Student: Our target is a WXG100 family type VII secretion target from Bacillota, possibly just one domain of it: MAIMNFNYNQAIRQADQIDSAAGELLNTANRQLQTTLESVAACWNGDASAQFISYCRTVQEDIRREAGKLQDLARRIRQVARIIREAEERARELQRQREAAAAAAAAAAAEQKGNFSSGGGSFSGGGGGGSF

The starting minibinder is: MALRRILRSIERFRIRIRFKKRLIEAILALSEKNGDPDPKAEEAVEEVLDLIDKFYFRLTDVREEIEKFIRDNFRR

Structure prediction before any mutation:
């Protein structure tokens, strides 16, 4: 593993915090700022008001765009976290299978060694002999 | 790693928001010399500026959260 100390649950919490932040930014842009700009338009008219509102709308759109990028980041973090967790689970299961096979082979070898004469310990010649 | 690219994107975006807020403040300063905004709009204009600051500070928090994620999981 190239990643030191990966914590799946922490990564999911951090993705959830990023999504929560994006939701707050969208609520602020779509409700709070929009409503307040409508109040400004209702009681302040002229070229300066139009410029103020126009620049504030570009800020509003920039915030919507950045919130979308944060939501994409949160999705990517969750995807990577699942991939890493699943890879770690497969690696641990494969290691347990190897250890169980080695233990079974050692147990089987111990039984065969107990039944097998020490005088004929080499199996390179015995493979064709049919001994047992 | 795409995470460092996203951090640079967030930093550029924070600078752009701060710059746009400075432009909005300049528009307001010129307007005040001309007797604008209408006093009825002053509270709403201040609320707009406060909301833009809220965005800026929230982005700062998000940047710090992403930096922490990188340190915790991809330490150099």
């Amino acid at each position: 593993m190239a990643i030191m100390n990966f914590n799946y649950n922490q990564a999911i919490r951090q993705a959830d915090q990023i999504d929560s932040a994006a939701g707050e930014l969208l609520n602020t842009a779509n409700r709070q700022l929009q409503t307040t700009l409508e109040s400004v338009a209702a009681c302040w008219n002229g070229d300066a008001s139009a410029q103020f509102i126009s620049y504030c709308r570009t800020v509003q759109e920039d915030i919507r765009r950045e919130a979308g990028k944060l939501q994409d980041l949160a999705r990517r973090i969750r995807q990577v976290a699942r991939i890493i967790r699943e890879a770690e689970e497969r690696a641990r299961e494969l290691q347990r299978q190897r250890e169980a096979a080695a233990a079974a082979a050692a147990a089987a070898a111990a039984e065969q060694k107990g039944n097998f004469s020490s005088g004929g310990g080499s199996f390179s010649g015995g493979g064709g002999g049919g001994s047992f | 790693m795409a995470l460092r690219r996203i951090l640079r994107s967030i930093e550029r975006f924070r600078i752009r928001i701060r710059f746009k807020k400075r432009l909005i403040e300049a528009i307001l300063a010129l307007s005040e010399k001309n007797g604008d905004p209408d006093p009825k709009a002053e509270e709403a204009v201040e609320e707009v500026l406060d909301l833009i600051d809220k965005f800026y500070f929230r982005l700062t928090d998000v940047r710090e959260e992403i930096e922490k994620f990188i340190r915790d999981n991809f330490r150099r």

Where do they meet?

Tutor: Two binder helices lie along a mostly helical target surface, with their connecting loop beside target W44 and the binder's tail near the target's N-terminus. The structures are models, and every verdict on binding is a prediction drawn from them, not a measurement. Mutations are always in the binder, and each mutant is built on the current lead and compared with it.

Student: What does R75Y do?

Tutor: It is predicted to be harmful. In the tail, R75 rests against target M4, whereas tyrosine finds no lasting partner. Neighbouring binder F74 also loses target I3, so the tail seems to loosen.

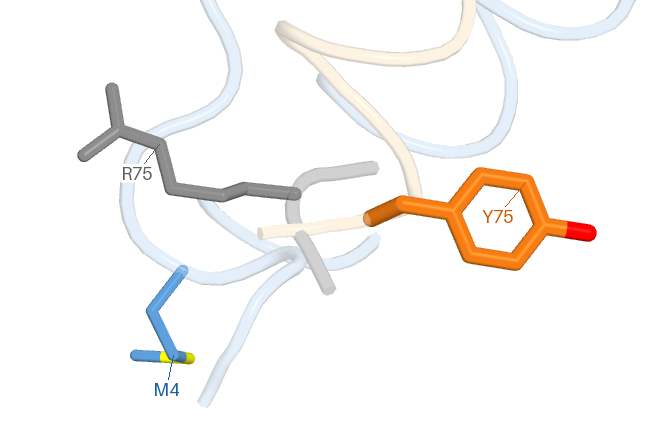
R75Y near target M4, with the old side chain gray, the new one orange and target residues blue. In every panel, a dashed line is a polar contact in that particular model; the text follows the consensus of the predictions, so the two can differ.

Student: And R16K+K20I+I52V?

Tutor: This mutant is predicted to bind more weakly. On the first helix, K16 keeps the salt bridge to target D62. I20 still touches target V59 but cannot reproduce lysine's bridge to target D62 or hydrogen bond to target T58. On the second helix, the shorter V52 loses target V59. These losses are plausible causes, though none is tested alone.

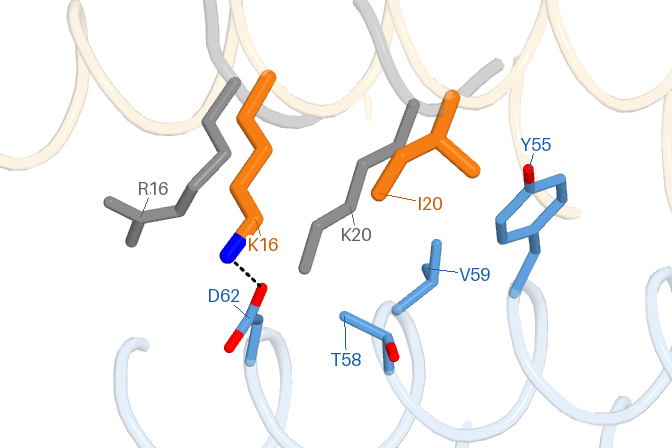
R16K+K20I with target Y55, T58, V59 and D62.

Student: What about I24V?

Tutor: The predicted effect is negative. I24, on the first helix, meets target F52, Y55 and C56. Valine is one carbon smaller and loses the tyrosine, suggesting that this aromatic patch needs isoleucine's reach.

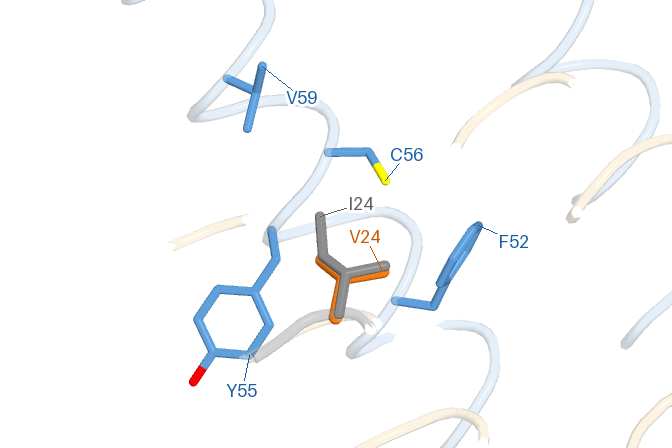
I24V with target F52, Y55, C56 and V59.

Student: How does D38V fare?

Tutor: It is predicted to be harmless, without improving anything, so D38 stays. This loop aspartate only grazes target C43 and W44, and valine makes no persistent contact, so little seems to be at stake.

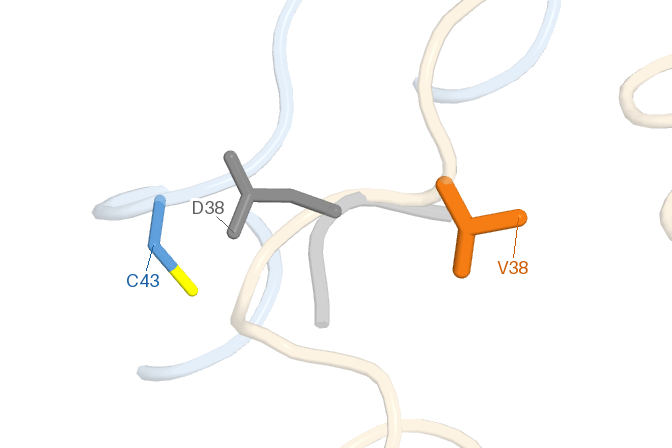
D38V beside target C43.

Student: And S31N?

Tutor: It is inferior by the score. S31, on the first helix, just brushes target W44 and A48, while asparagine sits against the alanine. The added contact brings no benefit, perhaps because a larger polar group is awkward to fit here.

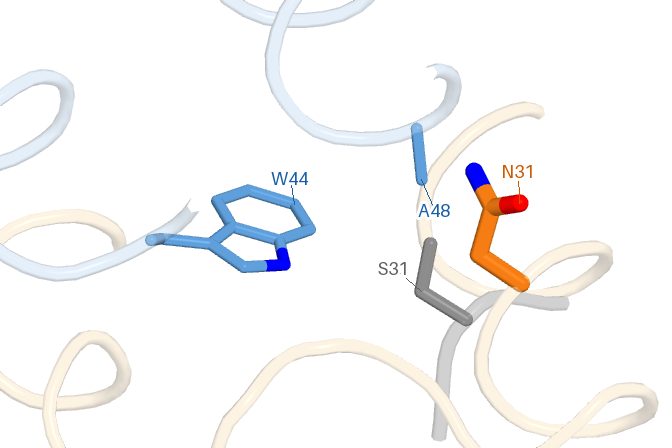
S31N with target W44 and A48.

Student: What happens with L28M?

Tutor: It is predicted to be damaging. L28, on the first helix, lies against target W44 and F52. The mutant yields no reliable bound arrangement, so I can't say what methionine touches.

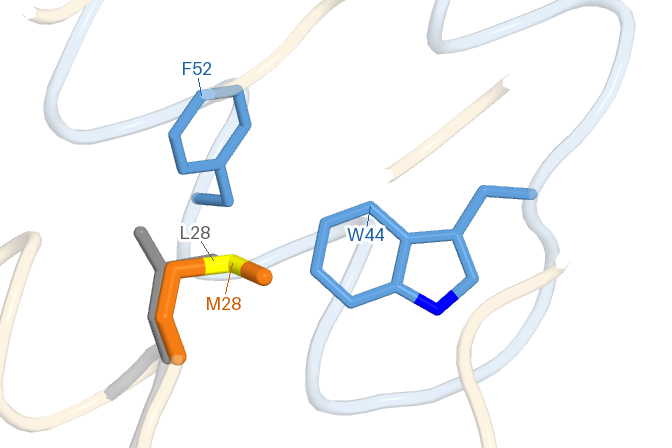
L28M with target W44 and F52.

Student: What about P37M?

Tutor: It is predicted to bind more tightly and becomes the current lead. Both residues touch target W44 from the loop, but binder D36 now adds a backbone hydrogen bond with that tryptophan. Removing proline's constraint may let the loop settle. Farther away, binder S9 gains a hydrogen bond to target E66, while binder R16 loses its bridge to target D62.

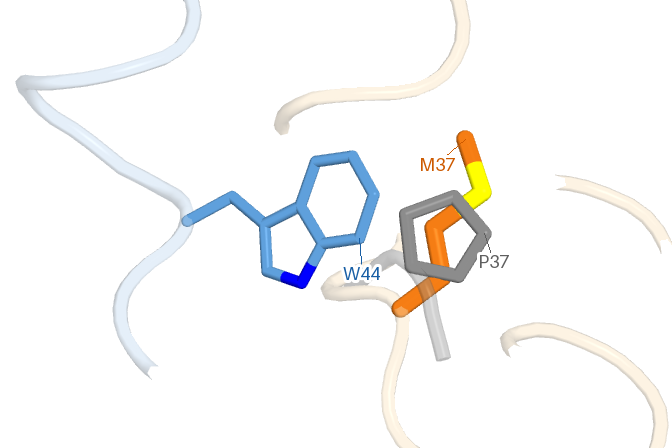
P37M beside target W44.

Student: And I27E?

Tutor: The predicted effect is negative. From the first helix, I27 covers target Q51, F52 and Y55, and glutamate retains only the tyrosine. A charged group is probably a poor cover for this largely aromatic surface.

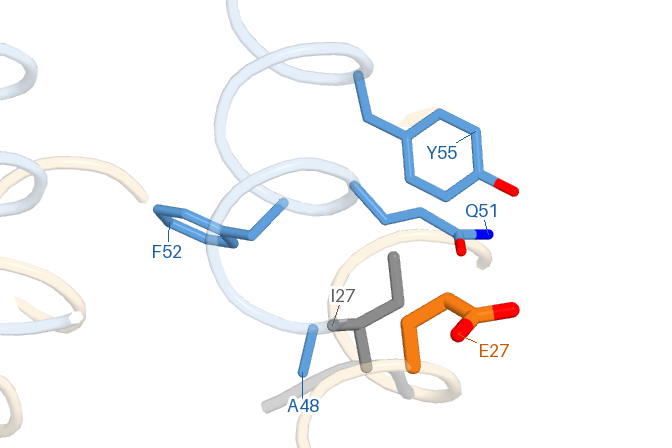
I27E with target A48, Q51, F52 and Y55.

Student: How about M37E+R58N+R75K?

Tutor: This mutant is predicted to bind far more weakly. In the current lead, M37 touches target W44, and R75 contacts target A2 and M4. R58, on the second helix, lies along target A21 and L25 and forms a salt bridge with target E24. The mutant has no trustworthy modelled placement, and the blame can't be divided among its mutations.

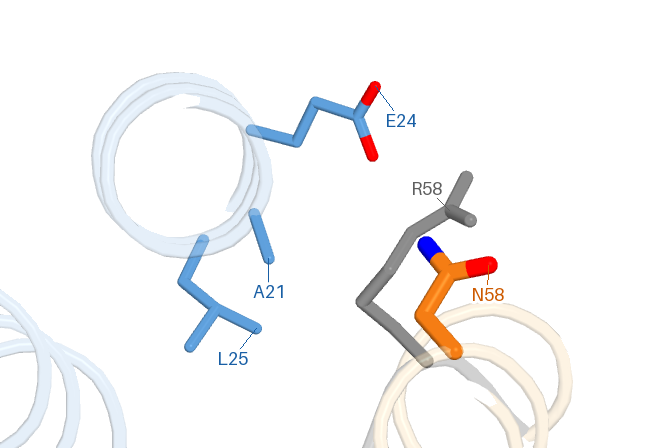
R58N with target A21, E24 and L25.

Student: What does F55Y do?

Tutor: It is predicted to be harmful. F55, on the second helix, nestles among target T28, A29, L33, V59 and I63. Tyrosine hydrogen-bonds to the backbone of target T28 and A29 but loses target V59. Its hydroxyl may cost more to accommodate in this mostly nonpolar pocket than the bonds repay.

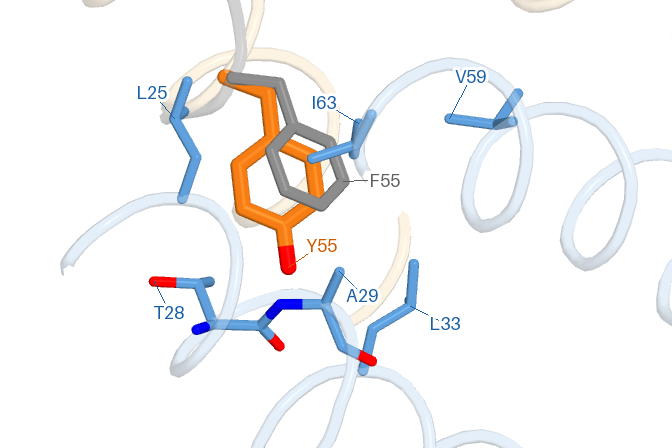
F55Y among target L25, T28, A29, L33, V59 and I63.

Student: And S9K+K68A+F74W?

Tutor: The mutant is inferior by the score. On the first helix, K9 loses serine's hydrogen bonds to target E66 and K69. On the second, A68 gives up only glancing contact with target Q10 and Q14. In the tail, W74 touches target M1 and I3, as phenylalanine does. S9K is a reasonable suspect, but it isn't isolated.

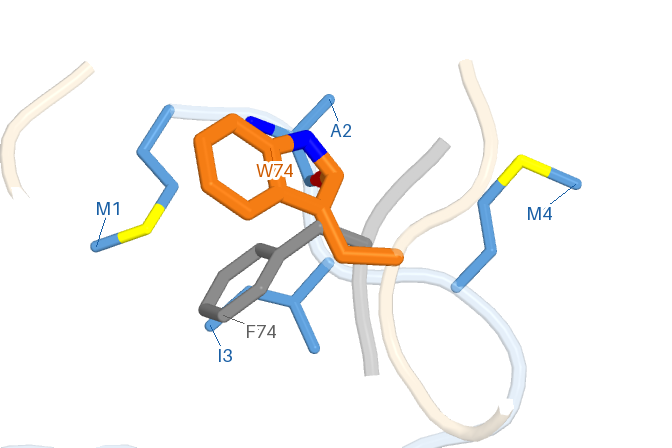
F74W with target M1, A2, I3 and M4.

Student: What about S31L?

Tutor: It is predicted to be very damaging. Serine touches target W44 in the current lead, and leucine reaches target A48 as well, while distant binder S9 and F13 lose contacts. Since asparagine also fares poorly, I infer that extra bulk here pushes the helix out of place, whether polar or not.

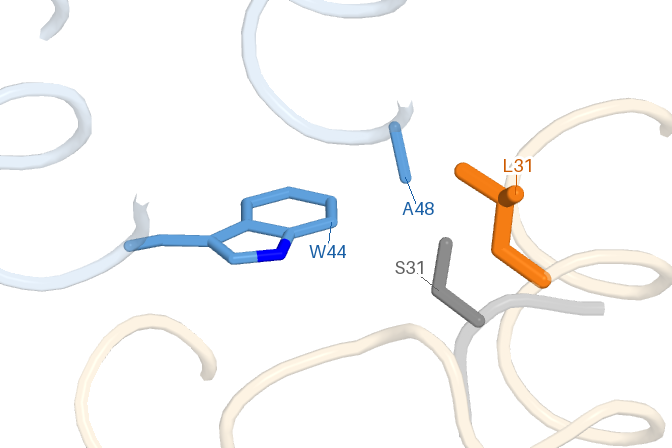
S31L with target W44 and A48.

Student: And R58Q?

Tutor: It is predicted to be advantageous, so the current lead now carries P37M+R58Q. Glutamine gives up the salt bridge to target E24 and the contact with target A21. It keeps target L25 and hydrogen-bonds to target T28 and the backbone of target E24. Binder L59 also reaches target L25, so the shorter side chain may let the helix sit closer.

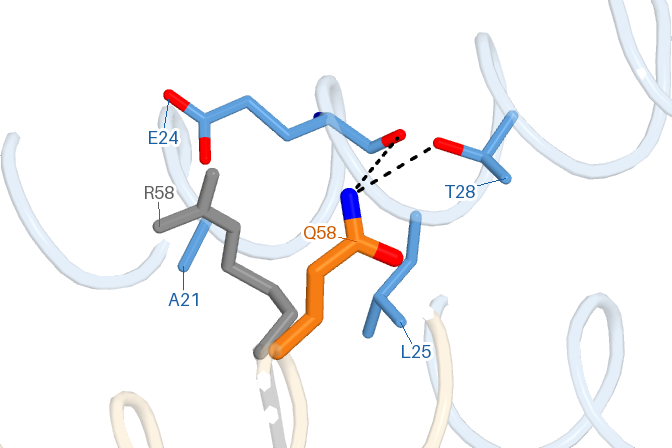
R58Q with target A21, E24, L25 and T28.

Student: How does L3M fare?

Tutor: It is predicted to be tolerated, with no clear gain, and L3 stays. At the start of the first helix, leucine touches target L73, and methionine adds target I77. Either hydrophobic side chain appears adequate at this edge.

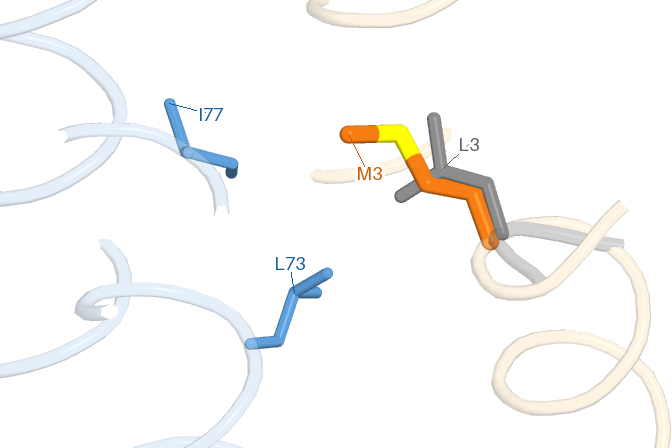
L3M with target L73 and I77.

Student: What about A2P+F55L+N73H?

Tutor: The predicted effect is positive, and all three join the current lead. Neither A2 nor P2 has a lasting target contact. L55 keeps target T28 and I63, trading target A29, L33 and V59 for target L25. At the end of the second helix, H73 keeps asparagine's hydrogen bond to target Q14, adds a backbone-to-backbone bond with target M4, and touches target F6, N7, Q10 and A11. That broader footprint is an appealing explanation, but the credit belongs to the combination.

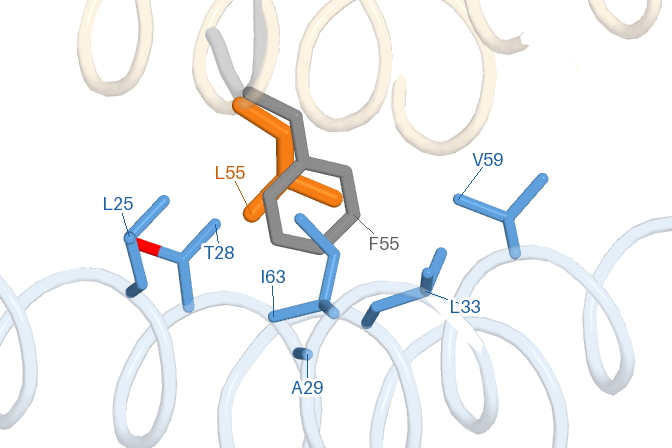
F55L among target L25, T28, A29, L33, V59 and I63.

Student: And D72Y?

Tutor: Predicted binding is about unchanged, so D72 stays. Late in the second helix, aspartate hydrogen-bonds to target Q10 and Q14, whereas tyrosine leans on target N7 and Q10. The ring's contacts seem to offset the lost bonds.

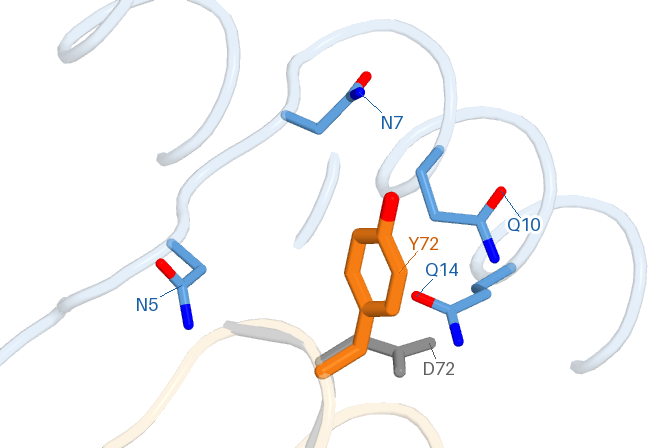
D72Y with target N5, N7, Q10 and Q14.

Student: What does V45S do?

Tutor: It is predicted to be harmless, though it isn't adopted. V45, on the second helix, touches target V40, W44 and F52, and serine keeps only the phenylalanine. The contacts don't explain why that loss costs so little.

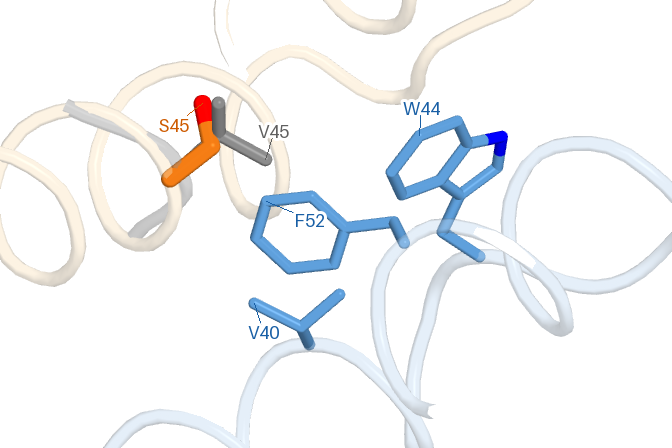
V45S with target V40, W44 and F52.

Student: What about L28M in this background?

Tutor: Again it is predicted to bind more weakly. Leucine meets target W44 and F52, while methionine holds no consistent contact. Leucine's branched shape probably fits these rings better than a flexible chain does.

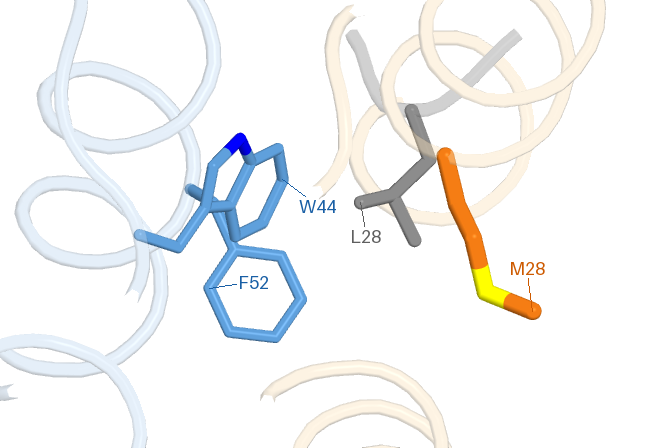
L28M beside target W44 and F52.

Student: And R16K alone?

Tutor: The predicted effect is neutral, and R16 stays. Arginine's bridge to target D62 is present in the current lead, and lysine preserves it. This points toward K20I or I52V as the trouble in the earlier combination, although the background differs.

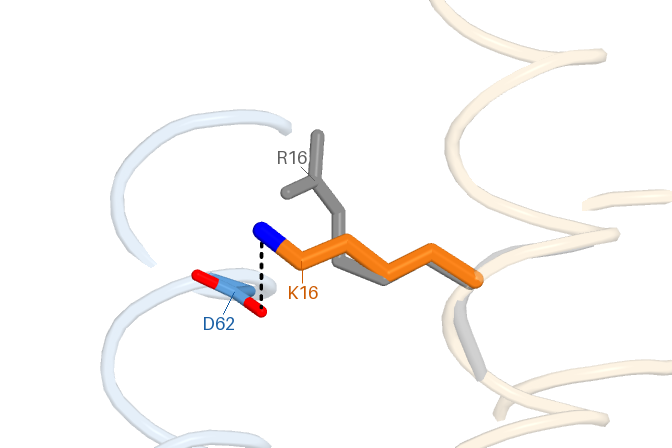
R16K beside target D62.

Student: Which design is best overall, and what does this target want?

Tutor: The best carries A2P+P37M+F55L+R58Q+N73H and is predicted to bind far more tightly than the start, with a confidently modelled interface: MPLRRILRSIERFRIRIRFKKRLIEAILALSEKNGDMDPKAEEAVEEVLDLIDKLYFQLTDVREEIEKFIRDHFRR

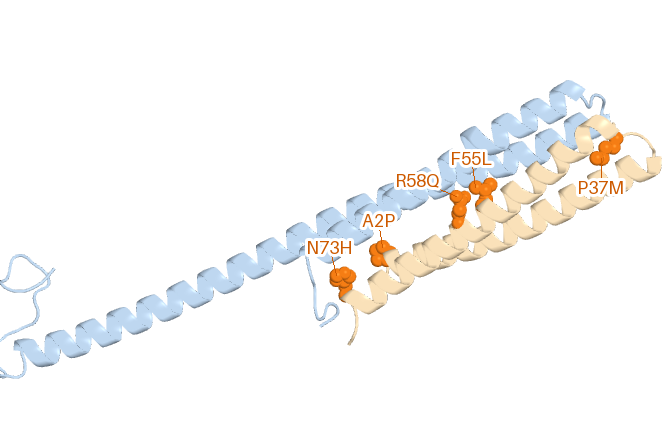
The final complex, with the target pale blue, the binder pale orange and side chains that differ from the start as orange spheres.

Tutor: The predictions favor branched hydrophobic side chains, binder I24, I27 and L28, against the aromatic patch of target W44, F52 and Y55. Nearby, they favor a small residue at binder 31 and methionine over proline at 37.

Along the helices, they favor a nonpolar residue at binder 55 and glutamine at 58, facing target L25 and T28. Either positive residue at binder 16 serves target D62. Binder S9, K20 and H73 have support only from combined mutations, while R75 is preferred over tyrosine beside target M4. Binder positions 3, 38, 45 and 72 accept the substitutions tried.

The predictions argue against shortening binder I24, putting glutamate at 27 or methionine at 28, enlarging S31, and adding a hydroxyl to the ring at 55.